Side-chain changes in a minibinder against a bacterial KANL3/Tex30 alpha/beta hydrolase-like domain-containing protein

Target sequence: MKLAARRRRVKLPGGGAVSAVVALPQRFRPGRTPAVLLAHGAGAGMSSPFVSFVHAELARAGYVAVKFNFPYAEARRRTPDPRPVLERCYRAVLDALAADRALLPPWIAIGGKSLGGRIASYLAVAGAPVGGVFFLGYPLHPAGKPDQLRADHLPSLPVPMLFVQGTRDALCDFERLREVLRGVPGAALHVVEGGDHSFRLPRRNGKPELTVWADIVGAVVRWLAALGA

Starting binder sequence: MKYKVEPGDSKEELFQKALKVLMEDMKEVGLPITREEAEKLLNLAKPNVTIKNQEDFDDHIMAYQEIFDQAKDKEKNQ

Here is the predicted structure of the unmutated complex.
Amino acid sequence: MKLAARRRRVKLPGGGAVSAVVALPQRFRPGRTPAVLLAHGAGAGMSSPFVSFVHAELARAGYVAVKFNFPYAEARRRTPDPRPVLERCYRAVLDALAADRALLPPWIAIGGKSLGGRIASYLAVAGAPVGGVFFLGYPLHPAGKPDQLRADHLPSLPVPMLFVQGTRDALCDFERLREVLRGVPGAALHVVEGGDHSFRLPRRNGKPELTVWADIVGAVVRWLAALGA
Amino acid sequence: MKYKVEPGDSKEELFQKALKVLMEDMKEVGLPITREEAEKLLNLAKPNVTIKNQEDFDDHIMAYQEIFDQAKDKEKNQ
């Protein structure tokens, strides 16, 4: 079954624009269908296979699914923009989604892969009107420096969080994440056993890639359903 | 040896620090990056990057680590 998809250009504060893609579920109802905003990671754009898979499957599960490019990815540059630029872009896309009269989502969850998820969390701690934040491989610390955590803001997020996390992620020491989450009572954790930062499994013990990605989407969908209750 | 960002660091000094940090950190986690790979990655960023302090530096290192990890995915799938 093909999903209806609509391309958007979102104007940014200070000039420029980025592309977004809105995928509608089969039973879309304006004003009654919640939305999910999904950002890409540092080494990719919105058209990467993983982001495209999650985007499509969220729509198949009944959500208005939105993916977008950060400005550097829109310009086909590989190095991410500075954090304030990424935040302003994410917020502009969120605001455009919230104001879209054809959609009127009753609530919006935001998140993303790696860097994209962390930027979403900064929006939430700054008071962006979202129902929850999800992380597909939270980049907790630099690889090789597991004591340099990017976690101080997480206890202050005023909304539920979902962490989908591999146990072999070089940018997220799993035990340190578990310790951080003890201080974050609103956080749920879905473990991808053996998964690295890209959710790849060791070949000897690995499942097919699409099986792993489907499990990740299942976790997100279950968490989203709990938010709507 | 610590790779601290100093107020007077030139762009070249920051580049050399980033190169060493990236190579050491990725080796530590079993995902070694060669000097040539690290230079290519960092040179793509050089014209557009302003590093004001240690936090900016560390954020850029994390982004390059993610980019490199993604690139290794393509090699593993070959």
């Amino acid at each position: 079954m093909k999903l209806a998809a609509r391309r958007r250009r979102v104007k940014l504060p200070g000039g420029g624009a980025v592309s977004a893609v809105v995928a509608l579920p089969q039973r879309f109802r304006p004003g009654r269908t919640p939305a999910v905003l999904l950002a890409h990671g540092a080494g990719a754009g919105m058209s990467s296979p993983f982001v495209s898979f999650v985007h499509a499957e969220l729509a198949r599960a009944g959500y208005v699914a939105v993916k977008f490019n950060f400005p550097y990815a829109e310009a086909r540059r590989r190095t991410p923009d500075p954090r304030p630029v990424l935040e302003r872009c994410y917020r502009a896309v969120l605001d455009a989604l919230a104001a879209d009269r054809a959609l009127l989502p009753p609530w919006i969850a935001i998140g993303g892969k790696s860097l994209g998820g962390r930027i979403a969390s900064y929006l939430a701690v700054a008071g962006a009107p979202v129902g929850g934040v999800f992380f597909l491989g939270y980049p907790l610390h630099p690889a090789g420096k597991p004591d340099q955590l990017r976690a101080d803001h997480l206890p202050s997020l005023p909304v539920p969080m979902l962490f989908v996390q591999g146990t072999r992620d070089a940018l997220c020491d799993f035990e340190r994440l578990r310790e951080v989450l003890r201080g974050v009572p609103g956080a749920a954790l879905h473990v991808v056993e053996g998964g690295d930062h890209s959710f790849r499994l060791p070949r000897r013990n690995g499942k097919p890639e699409l099986t792993v990605w489907a499990d990740i989407v299942g976790a997100v969908v279950r968490w989203l359903a709990a938010l709507g209750a | 040896m610590k790779y601290k960002v100093e107020p007077g660091d030139s762009k070249e000094e920051l580049f050399q620090k980033a190169l060493k940090v990236l190579m050491e950190d990725m080796k530590e986690v079993g995902l070694p990056i060669t000097r040539e790979e690290a230079e290519k990655l960092l040179n793509l960023a050089k014209p557009n990057v302003t590093i004001k302090n240690q936090e900016d530096f560390d954020d850029h290192i994390m982004a390059y680590q993610e980019i490199f990890d993604q690139a290794k995915d393509k090699e593993k799938n070959q």

All structures and effects on binding described here were predicted by computation, not measured.

Design 1. The starting binder, the first parent, received Val29→Ala in helix 1, Asn48→His in a loop and Asp73→Glu in helix 3. Val29 had rested on target Ala143 and Ala170, Asn48 had grazed target Arg77, and Asp73 had formed a salt bridge with target Arg200. Taken together, the changes were predicted to give far tighter binding, and this design became the parent. Ala29 kept only Ala143, His48 lay against Arg77, and Glu73 touched Arg200 without the salt bridge. The histidine ring may have offered arginine a broader surface, but no change could be credited individually.

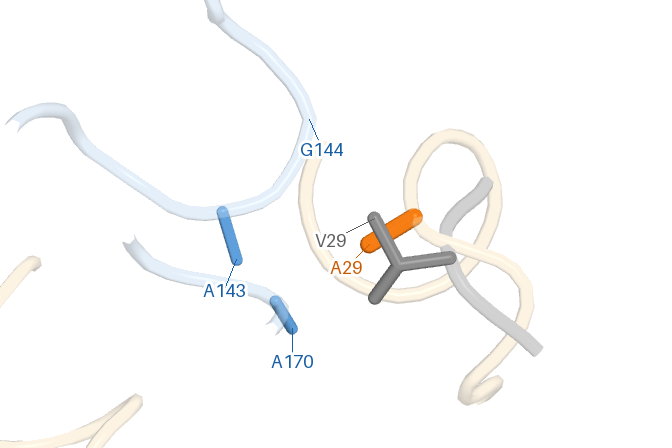
Val29→Ala near target Ala143, Gly144 and Ala170, with the old side chain gray, the new one orange and target residues blue. Throughout, dashed lines are the polar contacts of just the one model drawn; the text goes by what most predictions agree on, which may be fewer bonds.

Design 2. Ile67→Val shortened a helix 3 side chain that sat against target Ala42, Gly43 and Arg78. Set against the parent, the variant was expected to bind far more weakly and was dropped. Valine still met Ala42 and Gly43 but no longer reached Arg78, suggesting that isoleucine's extra carbon mattered to the fit.

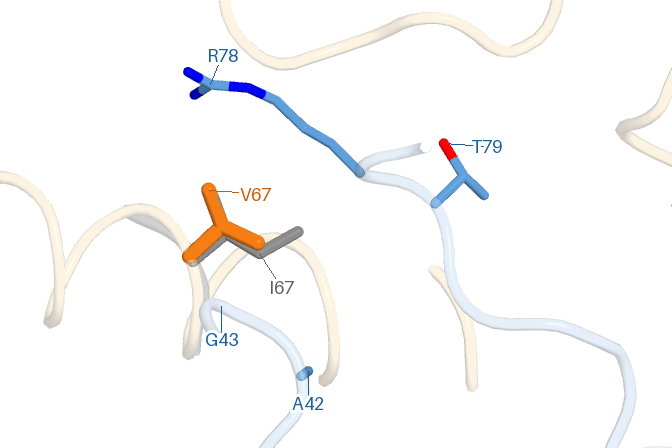
Ile67→Val beside target Ala42, Gly43, Arg78 and Thr79.

Design 3. His48→Tyr exchanged the loop residue lying against target Arg77. With this change in place, predicted binding stayed about as before, and histidine was retained. Tyrosine made the same contact, so either flat ring seemed able to accommodate the arginine.

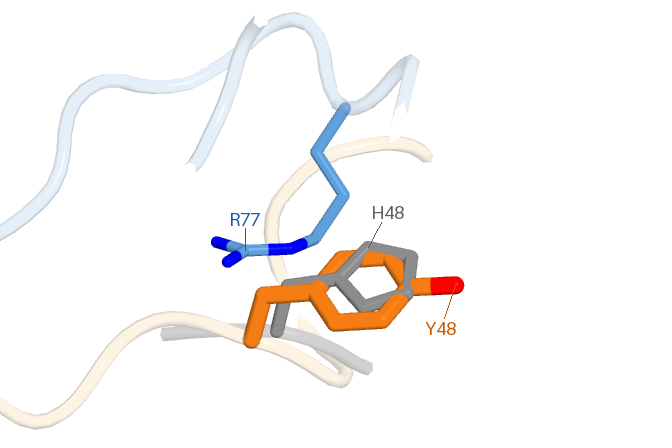
His48→Tyr beside target Arg77.

Design 4. Asp58→Gly, Met62→His and Gln70→Met all fell in helix 3. Met62 had nestled against target Pro139, His141, Pro142 and Arg150, while Asp58 had only brushed target Arg150, and Gln70 the target loop from Ala42 to Ala44. As a set, the changes were predicted to weaken binding greatly, and the parent stood. The variant could not be placed reliably on the target. Glycine may have destabilized the helix, or histidine may have fitted poorly, but the effects were not separable.

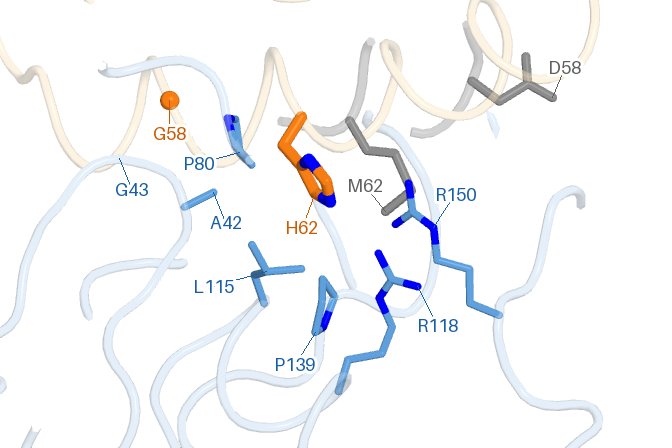
Met62→His and Asp58→Gly, with target residues including Arg118, Pro139 and Arg150.

Design 5. Leu44→Glu altered a helix 2 position that had no consistent contact with the target. Compared with the parent, the variant bound more tightly in the prediction and was carried forward. Glu44 formed a salt bridge with target Arg78, while target Thr79 gained contact with binder Leu41, Tyr64 and Ile67 and lost binder Val49. An acid probably suited this spot because the facing loop carried neighboring arginines.

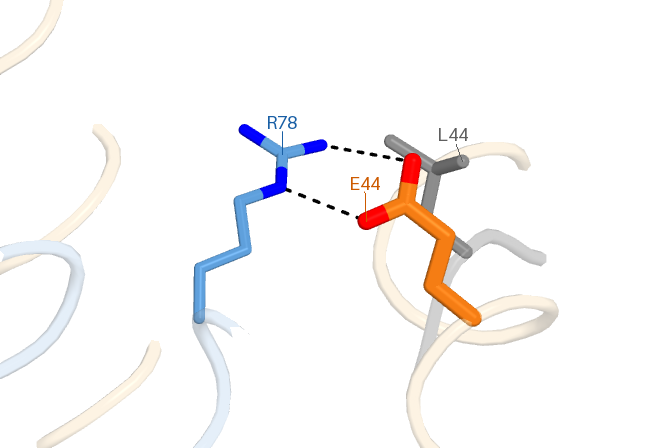
Leu44→Glu beside target Arg78.

Design 6. Glu66→Tyr replaced a helix 3 residue that touched target Gly41 and hydrogen-bonded to the target's Ala42 backbone and Ser114. Once tyrosine was introduced, modelled binding loosened, so glutamate stayed. The ring additionally reached target Leu171 and His197 and hydrogen-bonded to target Lys113, but both original hydrogen bonds disappeared. Broader contact apparently did not make up for a well-placed carboxylate.

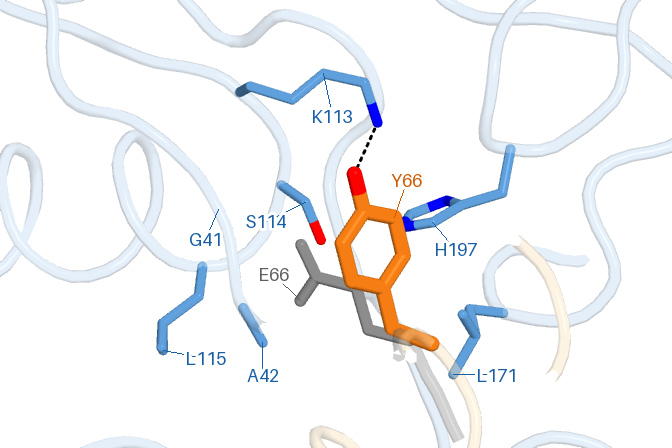
Glu66→Tyr among target residues including Ala42, Lys113, Ser114, Leu171 and His197.

Design 7. Leu41→Gln in helix 2 accompanied Lys72→Trp and Asn77→Val in helix 3. Leu41 had leaned on target Arg78 and Thr79, and the other two had skimmed target Arg200. Together, the changes were expected to leave binding far weaker, and none was kept. No dependable bound arrangement emerged, so contacts could not explain the loss.

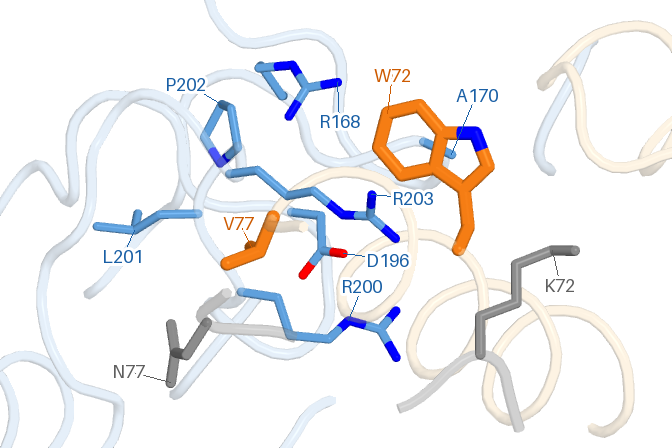
Lys72→Trp and Asn77→Val, overlaid on the parent's pose, near target Asp196, Arg200 and Arg203.

Design 8. Ile67→Glu put a charge where helix 3 met target Ala42, Gly43, Arg78 and Thr79. Relative to the parent, predicted binding was far weaker, and isoleucine remained. The binder's placement became uncertain. Despite the nearby arginine, a carboxylate was probably costly to strip of water and bury against alanine and glycine.

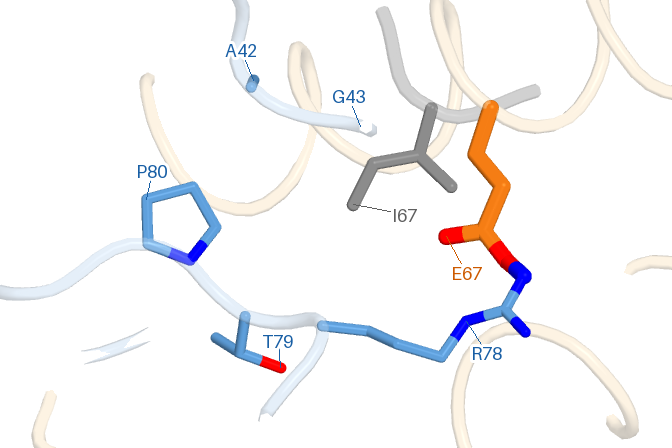
Ile67→Glu with target Ala42, Gly43, Arg78, Thr79 and Pro80.

Design 9. Ala29→Val, Leu41→Tyr and Glu73→Lys made one change in each helix. Ala29 had touched target Ala143, Leu41 target Arg78 and Thr79, and Glu73, only faintly, target Arg200. With these installed, the binder was predicted to hold more loosely, and the parent was retained. Val29 regained target Ala170, Tyr41 hydrogen-bonded to Arg78 but left Thr79, and Lys73 lay against Arg200. Binder Glu66 shifted its packing from target Ser114 to His197, while binder Glu28 and Ile67 lost target Gly144 and Thr79, respectively. These shifts, or repulsion between lysine and arginine, may have contributed.

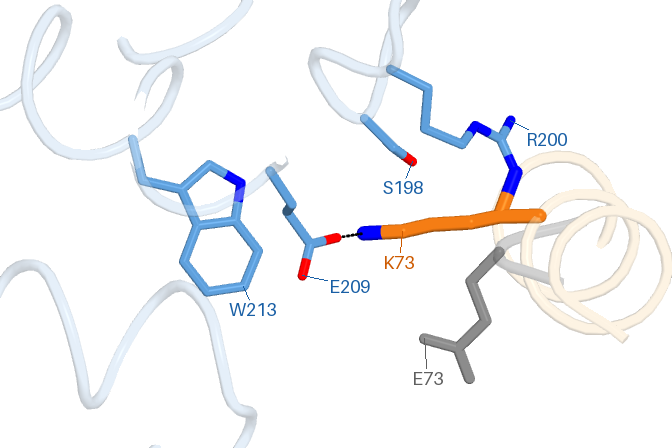
Glu73→Lys with target Ser198, Arg200, Glu209 and Trp213.

Design 10. Tyr64→Met replaced a helix 3 ring resting on target Thr79. Taken alone, the change was predicted to tighten binding, and it entered the parent. Methionine hardly met Thr79, which also lost binder Leu41 and Ile67, while binder Gln70 gained target Ala44. The contacts offered no clear explanation, although a slimmer, flexible side chain may have let the helix settle differently.

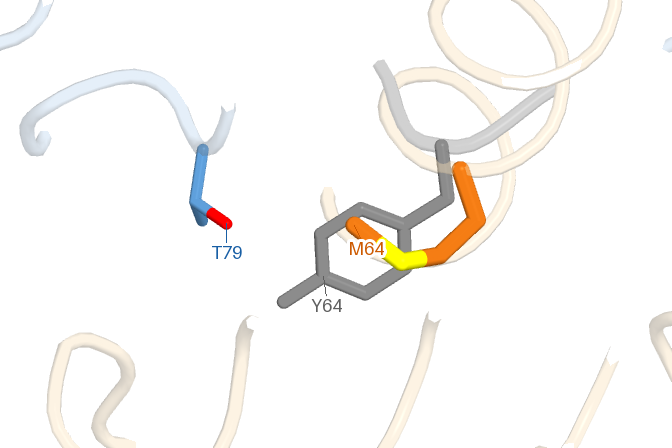
Tyr64→Met beside target Thr79.

Design 11. Ile67→Lys changed the helix 3 residue fitted against target Ala42, Gly43 and Arg78. Versus the parent, the variant had weaker computed binding and was set aside. Lysine hydrogen-bonded to the Arg78 backbone but gave up isoleucine's packing, and binder Gln70 lost target Ala44. The polar bond seemed a poor substitute for a close nonpolar fit.

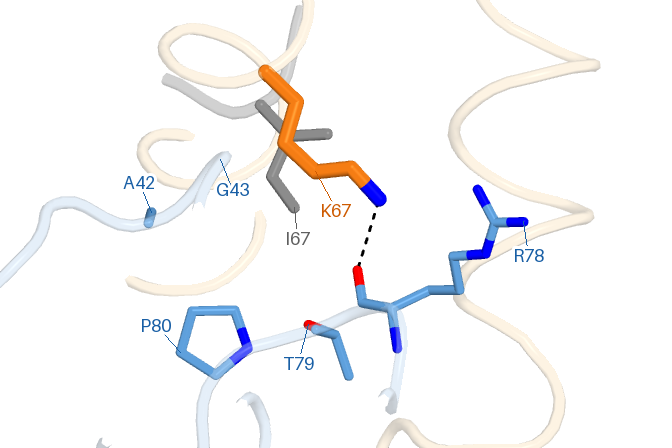
Ile67→Lys near target Ala42, Gly43 and Arg78 to Pro80.

Design 12. Ile67→Tyr brought a ring to the same contact with target Ala42, Gly43 and Arg78. Once it was in place, modelled binding became far looser, and the parent stood. Tyrosine touched Gly43 and hydrogen-bonded to Arg78 but left Ala42. Binder Asp69 lost target His197 and a backbone hydrogen bond with target Arg200, and binder Gln70 lost target Ala44. The bulky ring may have displaced this stretch of helix.

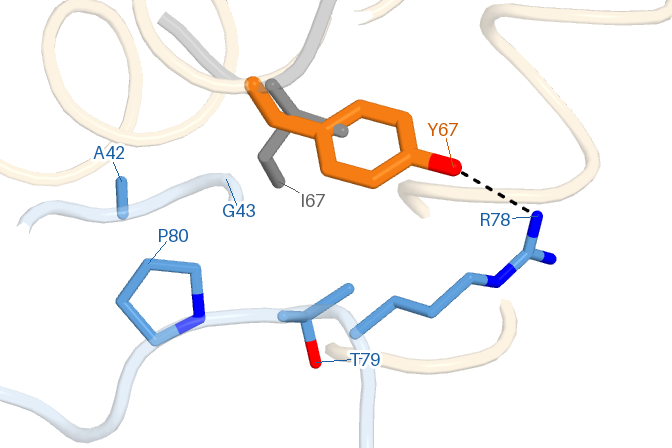
Ile67→Tyr near target Ala42, Gly43 and Arg78 to Pro80.

Design 13. Asp58→Asn removed a helix 3 charge at the fringe of target Gln148 and Arg150. On its own, the change was expected to leave binding about as tight, and it was not adopted. Asn58 only grazed Arg150. Binder Leu41 and Met64 gained contacts around target Thr79, while binder Asp69 and Gln70 lost target His197 and Ala44, respectively. This peripheral charge appeared to matter little.

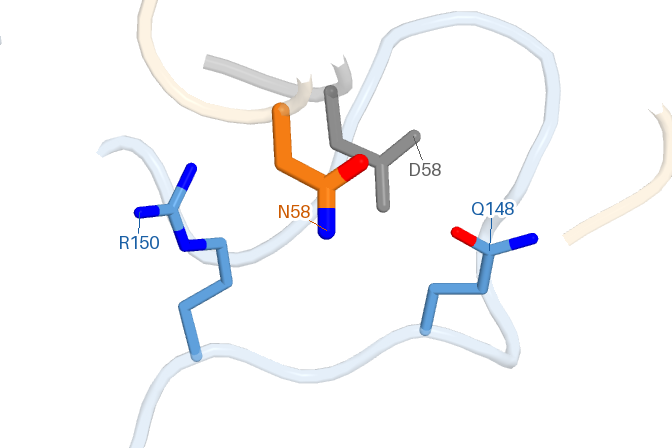
Asp58→Asn beside target Gln148 and Arg150.

Design 14. Asp25→Ile replaced the helix 1 acid that formed a salt bridge with target Lys145. Against the parent, the variant was predicted to bind far more weakly, so aspartate stayed. Isoleucine merely brushed target Ala143 and Gly144, and binder Glu28 lost its contact with Gly144. The charge pair had probably helped hold helix 1 against this loop.

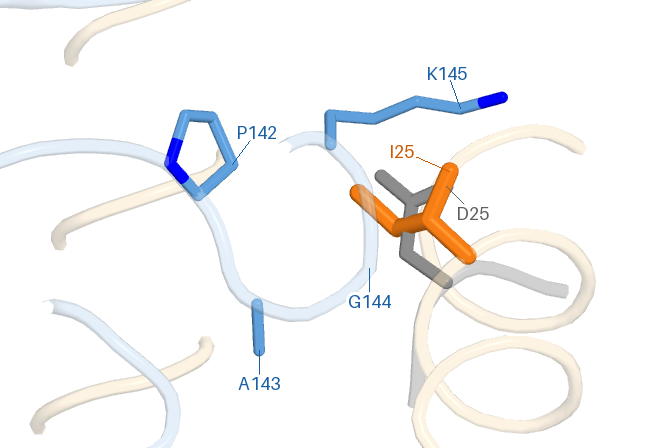
Asp25→Ile beside target Pro142, Ala143, Gly144 and Lys145.

Design 15. Asp58→Leu, Met62→Phe and Ile67→Tyr added bulk along helix 3. Asp58 had skirted target Gln148 and Arg150, Met62 had met target Pro139, His141, Pro142 and Arg150, and Ile67 had covered target Ala42, Gly43 and Arg78. With the changes made, expected binding was far looser, and the design was discarded. No trustworthy placement was found. Tyr67 had already been damaging alone, so the roles of the other two remained unclear.

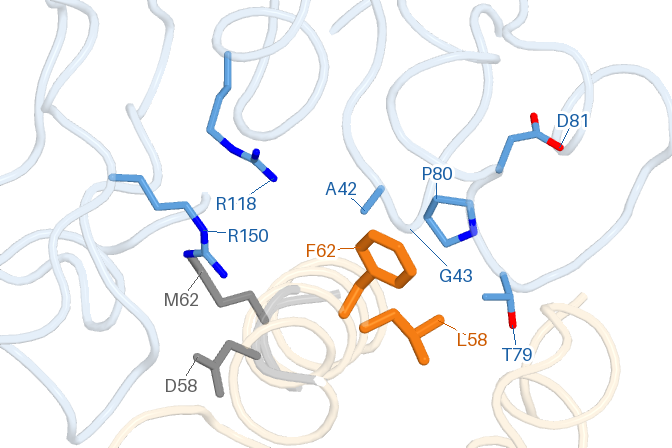
Met62→Phe and Asp58→Leu, with target residues including Pro80, Arg118 and Arg150.

Design 16. Val5→Phe, in a loop without steady target contact, joined Met62→Gln and Asp69→Val in helix 3. Met62 had lain against target Pro139, His141, Pro142 and Arg150. Asp69 had touched target His197, hydrogen-bonded to target Ser198 and Arg200 and paired with the latter's charge, but sat near the like-charged target Asp196. Taken together, the changes were predicted to tighten binding, and all passed into the parent. Gln62 hydrogen-bonded to Arg150 and the backbones of Pro139 and His141, while Val69 traded the aspartate's contacts for target Ala170. Among other shifts, binder Met26 reached target Ala143, binder Glu66 reached target Leu171, and binder Asp58 gained a backbone hydrogen bond with Arg150. Satisfying the loop's backbone and relieving repulsion were both plausible causes, though neither was isolated.

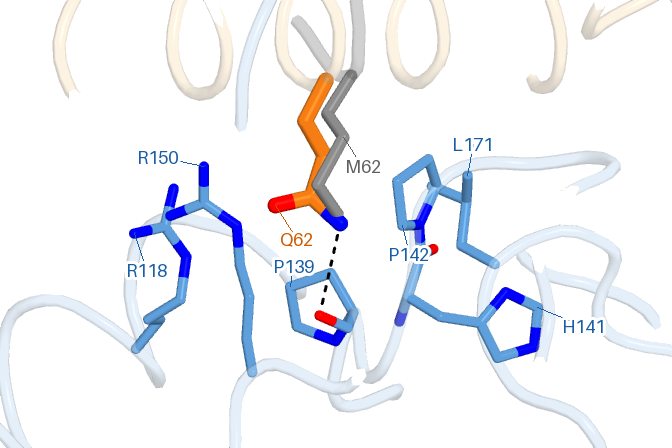
Met62→Gln among target Arg118, Pro139, His141, Pro142, Arg150 and Leu171.

Design 17. Asp25→Ile in helix 1 came with Gln62→Glu and Gln70→Asp in helix 3. Asp25 had paired with target Lys145, and Gln62 had made the hydrogen bonds just described. Gln70 by now touched target His197 and hydrogen-bonded to the target's Ala42 backbone and Lys113. Beside the parent, the variant showed weaker predicted binding and was not kept. Ile25 touched Lys145 without a salt bridge, Glu62 paired with target Arg118 and Arg150 but lost the backbone bonds, and Asp70 bonded to target Ser198 instead. Binder Met26 and Glu28 also lost target contacts. Ile25, harmful alone earlier, may have been responsible, so the two new acids could not be judged separately.

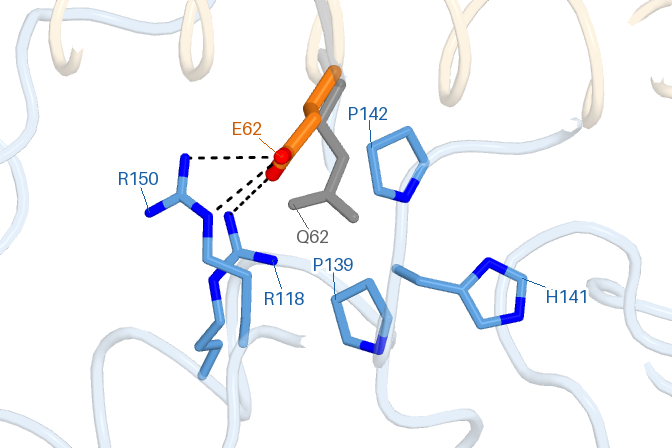
Gln62→Glu among target Arg118, Pro139, His141, Pro142 and Arg150.

Design 18. Asn77→Tyr enlarged a residue near the end of helix 3 that rested on target Arg200. With tyrosine present, the binder was predicted to bind much as before, and asparagine was retained. The ring also lay against Arg200, and binder Glu73 gained packing against target Ser198. The extra bulk seemed tolerated without offering an advantage.

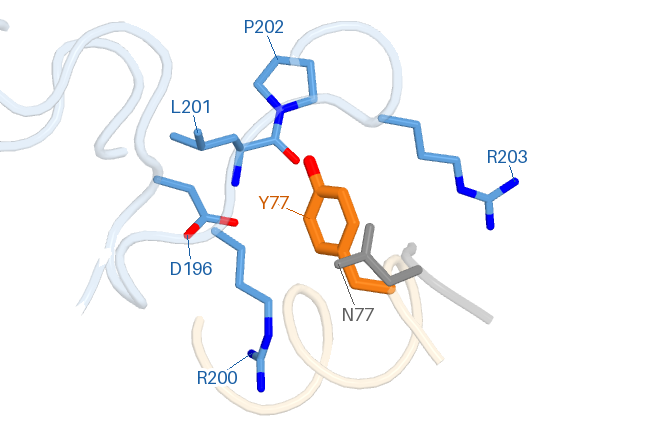
Asn77→Tyr near target Asp196 and Arg200 to Arg203.

The best overall was design 16, predicted to bind far more tightly than the start. It carried Val5→Phe, Val29→Ala, Leu44→Glu, Asn48→His, Met62→Gln, Tyr64→Met, Asp69→Val and Asp73→Glu.

Its sequence: MKYKFEPGDSKEELFQKALKVLMEDMKEAGLPITREEAEKLLNEAKPHVTIKNQEDFDDHIQAMQEIFVQAKEKEKNQ

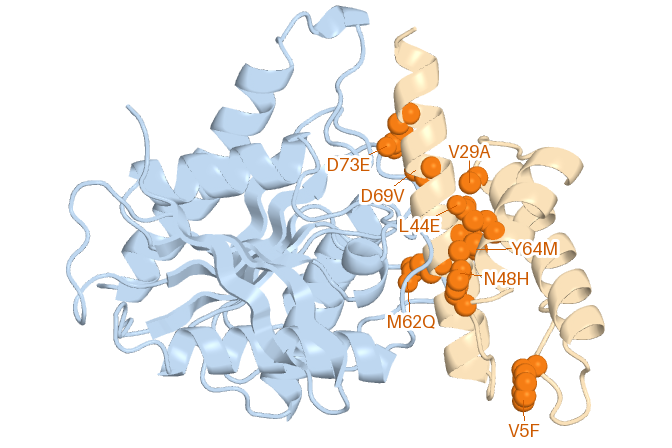
The whole final complex, with the target pale blue, the binder pale orange and side chains differing from the start as orange spheres.

The predictions favored an interface carried mainly by binder helix 3. Position 67 called for isoleucine's nonpolar shape against target Ala42, Gly43 and Arg78, since the smaller, aromatic and charged replacements all fared worse. Beside it, Glu66, hydrogen-bonded to target Ala42 and Ser114, was preferred to tyrosine, and methionine was preferred to tyrosine at position 64. Binder Gln62, facing the target's loop backbone, and an uncharged Val69 were favored only as part of a combination. On the other helices, the predictions favored acids opposite basic residues: binder Asp25 for target Lys145 and binder Glu44 for target Arg78.

Binder positions 48, 58 and 77 tolerated the single changes tried. The changes to avoid were those that broke the Asp25 salt bridge, removed the Glu66 hydrogen bonds or disturbed the Ile67 fit, even when the replacement made new contacts of its own.